Minibinder mutations against a Competibacteraceae response regulator

An arginine projects from one of the target's helices, putting a positive charge beside a largely nonpolar stretch of the binding site. The target is a response regulator, or possibly one domain of it, from a Candidatus Competibacteraceae bacterium, and the binder is an 83-residue minibinder. All structures and binding outcomes here are computed predictions, and none comes from an assay.

Target sequence: MIYVIDDDVSIRKALQRLLQSAGLPVCIFPSGDALLATVVPVAADCLIVDMHGPDGTGLELQQRLLQMGVRAPVIFTTGFDSEETRSKARQAGAVAFFLKPVDGQALLDAINSALEQAAP

Starting binder sequence: SPNLSEEERKRRRAMANYYMAEAGGRVFKRALSARGLGPDDVSVEVLREEFRDFLKGFGELTEEEFENAFNLFLKFLKEEFAR

Predicted starting complex, target first:
Amino acid sequence: MIYVIDDDVSIRKALQRLLQSAGLPVCIFPSGDALLATVVPVAADCLIVDMHGPDGTGLELQQRLLQMGVRAPVIFTTGFDSEETRSKARQAGAVAFFLKPVDGQALLDAINSALEQAAP
Amino acid sequence: SPNLSEEERKRRRAMANYYMAEAGGRVFKRALSARGLGPDDVSVEVLREEFRDFLKGFGELTEEEFENAFNLFLKFLKEEFAR
């Protein structure tokens, strides 16, 4: 399952359509709290997480996942690009980082790569 | 969020429309290819109305926003056939 976490309803719906157009099973959530109230991701899943700018509310979600022992790969998206945000994403163990608007093929390639590396 | 600036709201709408145009390009390439058709085998008028229907449920666009998204959709559709 691909999980998309973004607080903007239009962005969530649009990303869902984009990923579904490539044959991926997708669920969307407005927040990390909404995600974790519904499901605990597994290593075969992949998360596409909006970082919400330099303060990194998506980084908080990834820290919670790590503390829970969740091994699902995380890809970050952001409307704000800086060396600080890129460094924070790398330190948190994200497998990829994209500035919005994300190139759809690049996002699909990153998802497929993450899922292949998670396979035993 | 009700506290977003007008500029940020416009950027978010444009971003969502960009993703929808790209999704449309992929969906419509697959549909046309299944019928043995290329991107030039369907009139622009038919593609416009089908793309408008594809956007139902994603919010209201101004005519300018729709035309911009439709032009991106046509670009993505041609790119999909060029792969």
């Amino acid at each position: 399952m691909i999980y998309v976490i973004d607080d903007d309803v239009s962005i969530r719906k649009a990303l869902q359509r984009l990923l579904q157009s490539a044959g991926l099973p997708v669920c969307i959530f407005p927040s990390g709290d909404a995600l974790l109230a519904t499901v605990v991701p597994v290593a075969a899943d992949c998360l596409i997480v909006d970082m919400h700018g330099p303060d990194g509310t998506g980084l908080e979600l990834q820290q919670r996942l790590l503390q829970m022992g969740v091994r699902a790969p995380v890809i970050f998206t952001t409307g704000f690009d800086s060396e600080e945000t890129r460094s924070k994403a790398r330190q948190a163990g994200a497998v990829a980082f994209f500035l919005k608007p994300v190139d759809g093929q690049a996002l699909l390639d990153a998802i497929n790569s993450a899922l292949e590396q998670a396979a035993p | 969020s009700p506290n977003l600036s007008e500029e940020e709201r416009k950027r978010r709408r444009a971003m969502a429309n960009y993703y929808m145009a790209e999704a449309g390009g992929r969906v419509f390439k697959r549909a046309l290819s299944a019928r043995g058709l290329g991107p030039d085998d369907v009139s622009v008028e038919v593609l416009r109305e089908e793309f408008r229907d594809f956007l139902k449920g994603f919010g209201e666009l101004t005519e300018e926003e729709f035309e911009n998204a439709f032009n991106l959709f046509l670009k993505f559709l041609k790119e999909e056939f060029a792969r």

That arginine is the target's R17, on a helix that also presents S10, I11, A14, L15, L18 and S21. Nearby lie the target's acidic D7 and D8 and its loop from K100 to D103. The binder lays its first helix across this surface. Each mutant is made from, and compared with, the best design so far.

1. Mutant: A23→S with R26→N; classification: predicted affinity-reducing. In the starting binder's first helix, A23 rests against the target's R17 and L18, while R26 touches its S21 and hydrogen-bonds to its Q105. The mutant has no reliable modelled placement, so the effects of the two polar replacements cannot be traced or separated.

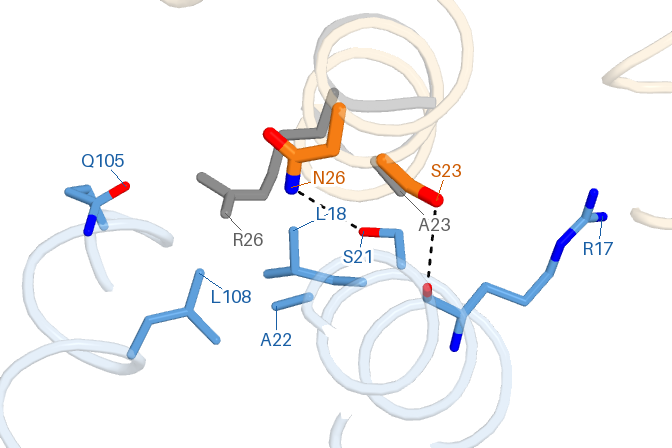
A23→S and R26→N near the target's R17, L18, S21 and Q105, with old side chains gray, new ones orange and target residues blue. Dashes in these pictures mark polar contacts in a single prediction; only those that persist from model to model count as bonds in the text.

2. Predicted binding affinity following R12→H turns out lower. The binder's R12, in the first helix, forms salt bridges with the target's D7 and D8; histidine keeps only a hydrogen bond to D8. Shorter and mostly uncharged, it is probably a poor partner for this acidic pair.

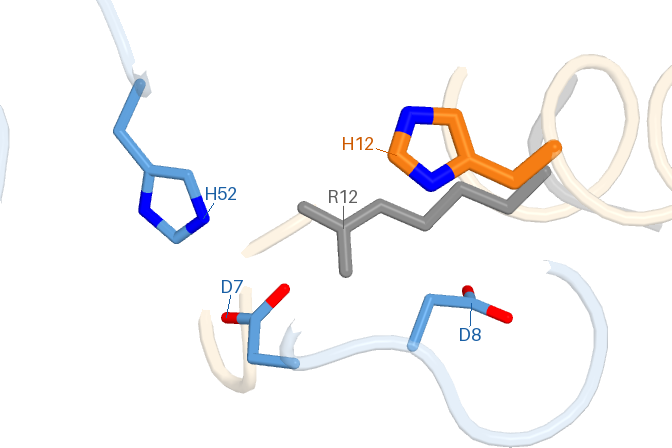
R12→H with the target's D7, D8 and H52.

3. Should the binder carry R26→I, its affinity for the target is expected to rise. Isoleucine stays against the target's S21 but gives up the hydrogen bond to its Q105. The contacts show no obvious gain, though a compact side chain may cost less to hold still than a flexible arginine. This becomes the best design so far.

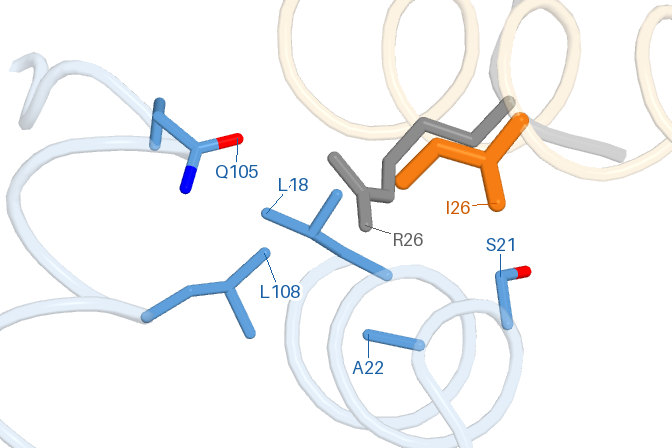
R26→I with the target's L18, S21, A22 and Q105.

4. Mutant: A23→V; classification: predicted strongly affinity-reducing. No dependable bound arrangement emerges. The binder's alanine sits directly against the target's R17 and L18, and a branched side chain plausibly fits that spot badly.

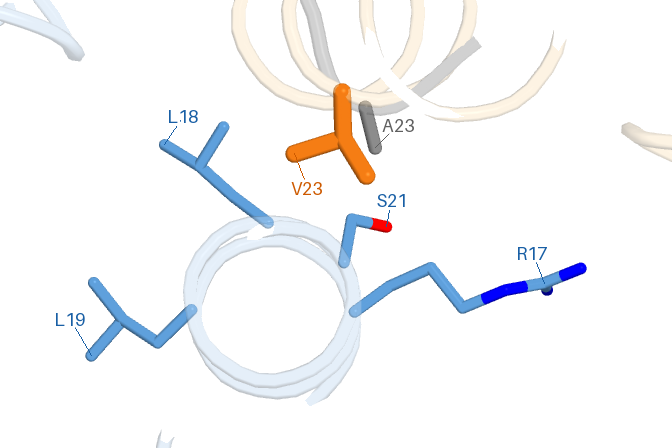
A23→V, overlaid on the earlier design's pose, with the target's R17, L18 and S21.

5. Computed binding affinity following M15→I turns out much higher. This first-helix position touches the target's I11, K100 and P101 before and after. The binder's Y18 and Y19 gain contact with the target's P101, and its E22 with the target's L18, suggesting that the shorter, stiffer isoleucine lets the helix settle more closely. The mutation is carried forward.

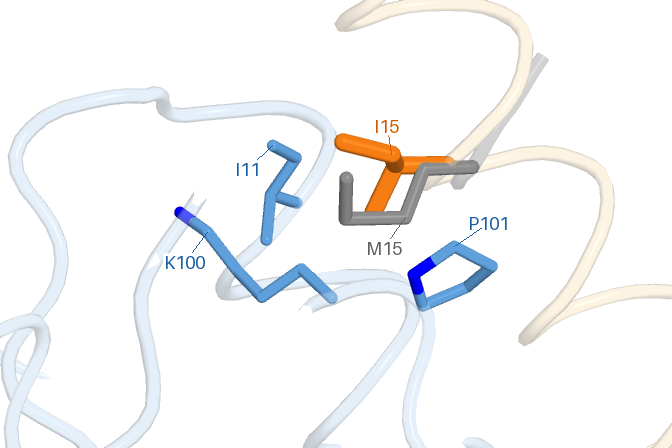
M15→I with the target's I11, K100 and P101.

6. Should the binder carry E22→Q, its predicted affinity will hold about steady. The first-helix glutamate lies near the like charge of the target's D103. Glutamine hydrogen-bonds to D103 instead, still touching the target's L18 and bonding to its G104 backbone. The repulsion apparently costs little, and E22 stays.

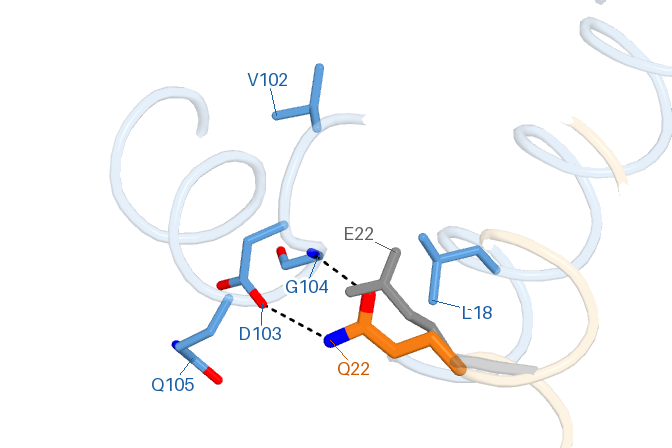
E22→Q with the target's L18, D103 and G104.

7. Mutant: E79→R; classification: predicted roughly affinity-neutral. The binder's E79, in the third helix, has no lasting contact with the target, whereas arginine forms a salt bridge with the target's D103. Water may compete for this ion pair, leaving little net benefit. The mutation is not kept.

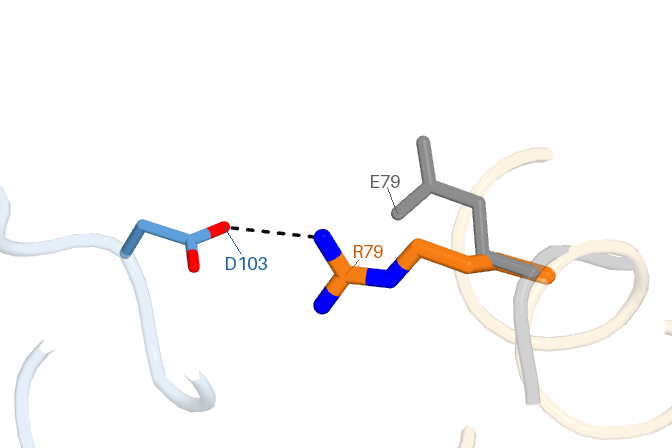
E79→R with the target's D103.

8. Predicted binding affinity following I15→Y with A23→F turns out much lower. Rings replace the binder's isoleucine beside the target's I11, K100 and P101 and its alanine beside the target's R17 and L18. Crowding is plausible, but no trustworthy complex emerges to show which mutation is responsible.

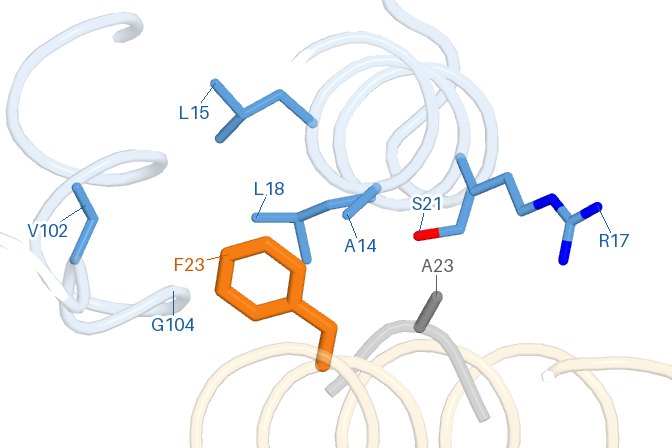
A23→F, one of the two mutations, with the target's A14, R17, L18 and S21.

9. Should the binder carry I15→Y alone, its affinity is expected to fall sharply. Tyrosine still meets the target's I11, K100 and P101, but the binder's E22 leaves the target's L18 and its F58 leaves the target's K13. The ring may be bulky enough to shift the whole binder.

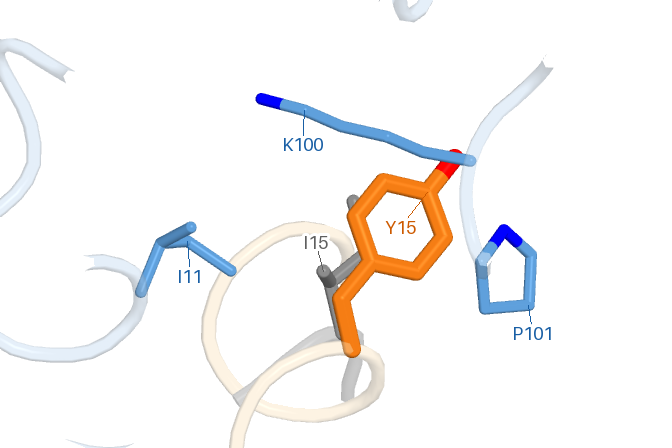
I15→Y with the target's I11, K100 and P101.

10. Mutant: Y18→W with E22→R; classification: predicted affinity-reducing. In the binder's first helix, tryptophan extends the tyrosine's contact with the target's P101 to V102 and D103. Arginine still touches the target's L18 but lacks the hydrogen bond to its G104 backbone. That loss may outweigh the wider contact, though neither mutation is tested alone.

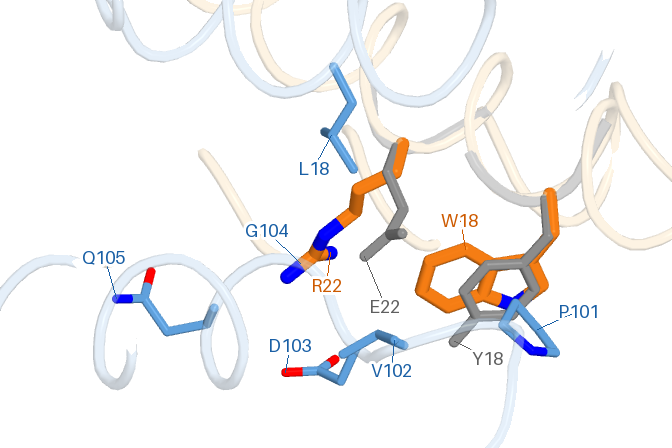
Y18→W and E22→R with the target's L18, P101, V102, D103 and G104.

11. Modelled binding affinity following R30→H turns out essentially unchanged. The binder's R30, far along the first helix, hydrogen-bonds to the backbone of the target's S21, while histidine makes no persistent contact. The bond seems dispensable, but with nothing gained, R30 remains.

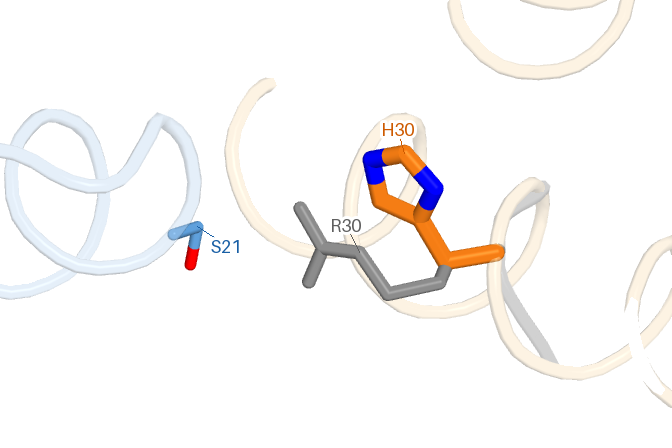
R30→H with the target's S21.

12. Should the binder carry Y19→I with F58→E, its predicted affinity will fall steeply. The binder's Y19, in the first helix, spans the target's I11, A14, L15, P101 and V102 and hydrogen-bonds to the V102 backbone. Isoleucine reaches only A14, L15 and L18. In a binder loop, F58 lies against the target's K13, which glutamate merely grazes. Losing the tyrosine's link between target helix and loop is a likely cause, but either mutation could contribute.

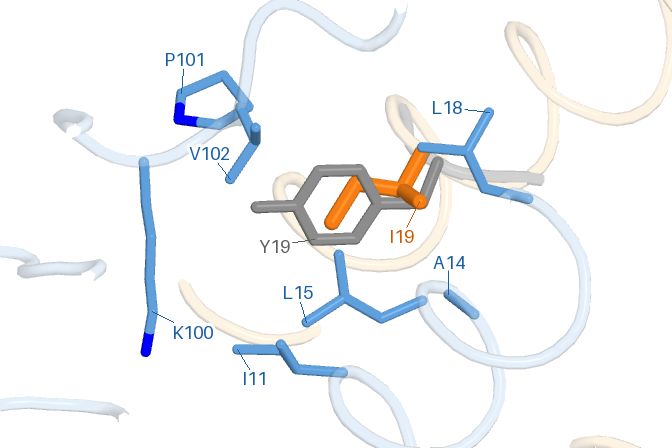
Y19→I, one of the two mutations, with the target's I11, A14, L15, L18, P101 and V102.

13. Mutant: V27→E with G59→M; classification: predicted affinity-enhancing. The binder's V27, in the first helix, only brushes the target's S21. Glutamate hydrogen-bonds to that serine and forms a salt bridge with the target's R17. Methionine, replacing a loop glycine with no steady contact, just skims the target's S10. The charge pairing is the likelier source of the gain, although it is not isolated. Both mutations enter the best design so far.

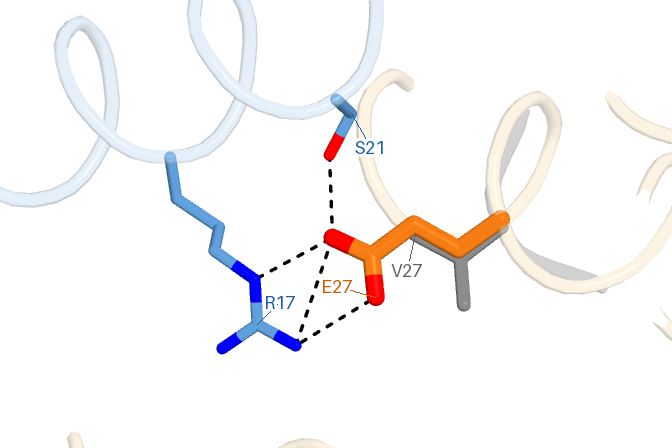
V27→E, one of the two mutations, with the target's R17 and S21.

14. Predicted binding affinity following I15→Y with R30→T turns out lower. Tyrosine keeps the isoleucine's target neighbors, but the binder's Y19 loses the target's I11, and threonine drops the bond to the target's S21 backbone. Mutants 9 and 11 point to the tyrosine as the more probable cause.

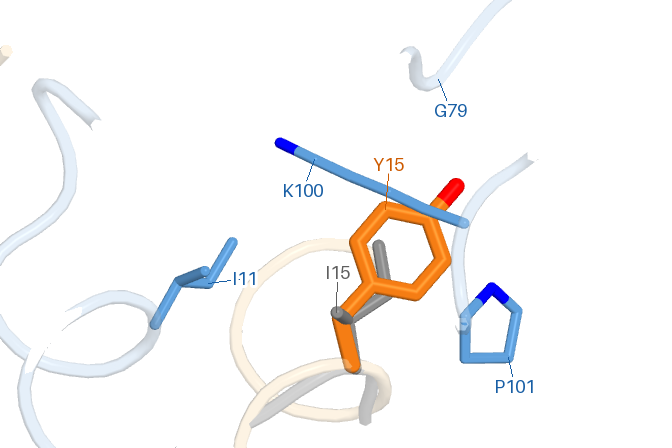
I15→Y, one of the two mutations, with the target's I11, K100 and P101.

15. Should the binder carry A23→P, its affinity is expected to drop greatly. The mutant cannot be placed on the target with confidence. Proline lacks the backbone NH needed for helical hydrogen bonding, so it may distort the binder just where alanine meets the target's R17 and L18.

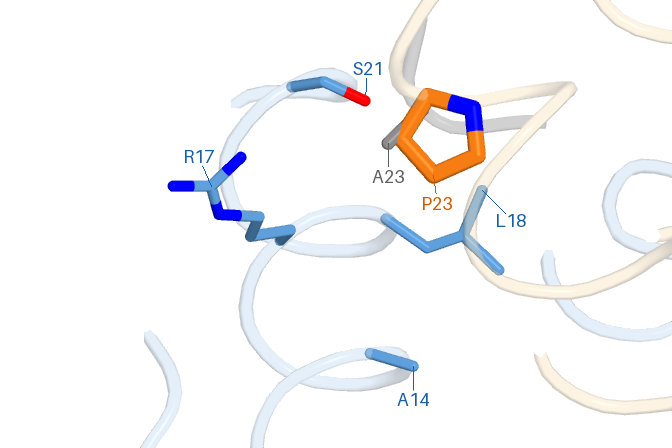
A23→P with the target's A14, R17, L18 and S21.

16. Mutant: A16→E with I26→V; classification: predicted strongly affinity-reducing. The binder's A16, in the first helix, nestles against the target's S10 and I11. Glutamate retains only S10, and the binder's R12 loses its close packing with the target's D8. Valine still touches the target's S21, so a long, charged residue at 16 looks the likelier problem.

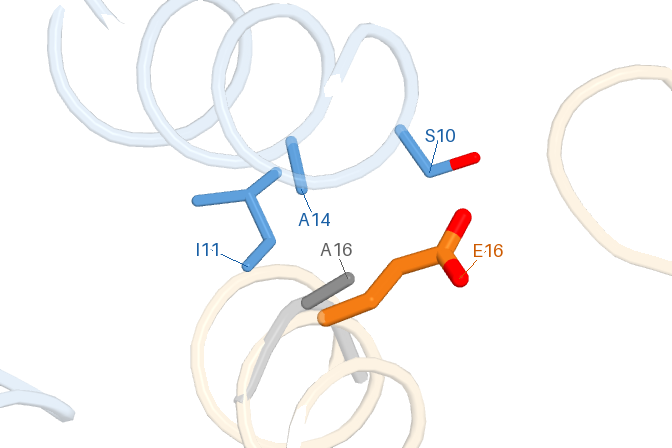
A16→E, one of the two mutations, with the target's S10, I11 and A14.

17. Computed binding affinity following A23→F turns out lower. Phenylalanine keeps the target's R17 and L18 and also reaches its S21. However, the binder's I26 loses S21, and its E27 loses both the salt bridge and the hydrogen bond. The ring appears to gain contact at its neighbors' expense.

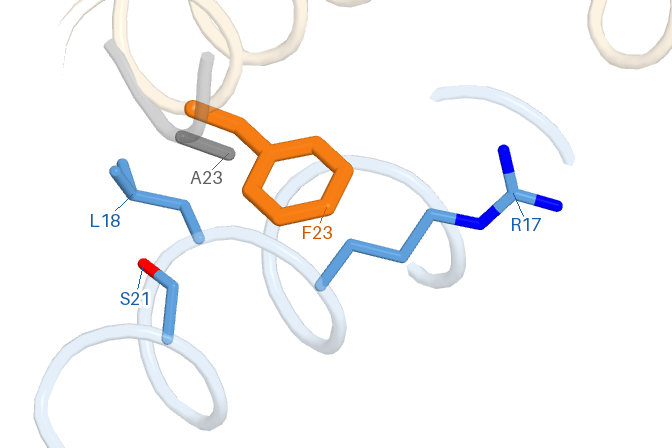
A23→F with the target's R17, L18 and S21.

18. Should the binder carry A23→K, its predicted affinity will fall substantially. Lysine touches the target's R17 and L18 and adds a hydrogen bond to its S21. Yet the binder's E27 and F54 lose their interactions with R17, and its Y19 leaves the target's I11. Extra length and a positive charge beside the arginine probably both hurt.

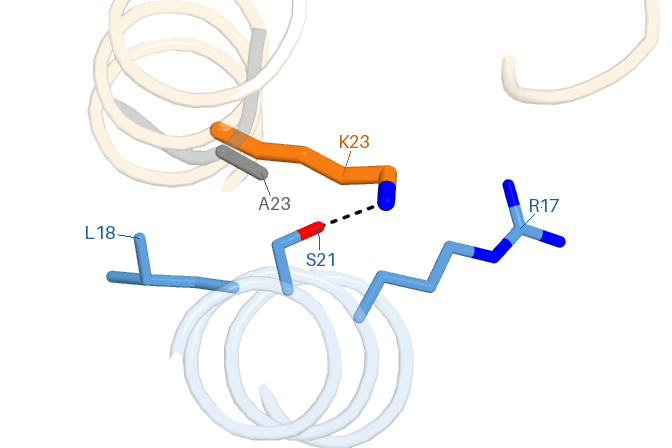
A23→K with the target's R17, L18 and S21.

19. Mutant: A16→K with F58→V; classification: predicted strongly affinity-reducing. Lysine trades the target's I11 for A14, and the binder's R12 again loses packing with the target's D8. Valine gives up the contacts that the binder's F58 now makes with the target's S10 and A14. The parallel with mutant 16 suggests limited room at position 16, though the lost ring may also matter.

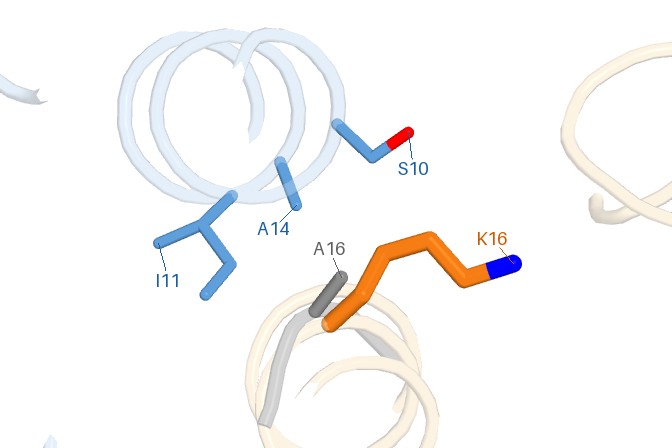
A16→K, one of the two mutations, with the target's S10, I11 and A14.

The best design overall is mutant 13, carrying M15→I, R26→I, V27→E and G59→M. It is predicted to bind far better than the starting binder, with a confidently modelled interface.

Final binder sequence: SPNLSEEERKRRRAIANYYMAEAGGIEFKRALSARGLGPDDVSVEVLREEFRDFLKGFMELTEEEFENAFNLFLKFLKEEFAR

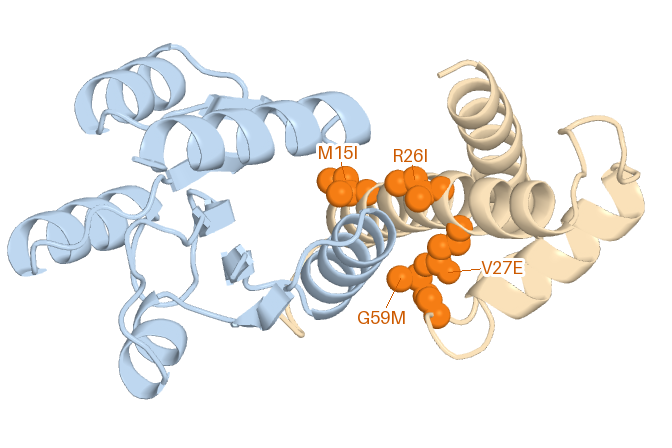
The final complex, with the target pale blue, the binder pale orange and side chains that differ from the start as orange spheres.

Against this target, the predictions favor a close-lying helix with a nonpolar center and complementary charges on either side. At binder position 12 they favor arginine, facing the target's D7 and D8, and at 15 isoleucine, against its I11, K100 and P101. Alanine at 23 outperforms every replacement tried, and isoleucine is preferred to arginine at 26. Paired mutations give more tentative support to alanine at 16, tyrosine at 19 spanning the target's helix and loop, glutamate at 27 facing its R17 and S21, and phenylalanine at 58.

Binder position 22 accepts glutamate or glutamine, both bonding to the target's G104 backbone, while the hydrogen bond from position 30 and an added salt bridge from 79 make little predicted difference. The predictions argue against tyrosine at 15, long charged residues at 16, and branching, bulk, positive charge or proline at 23.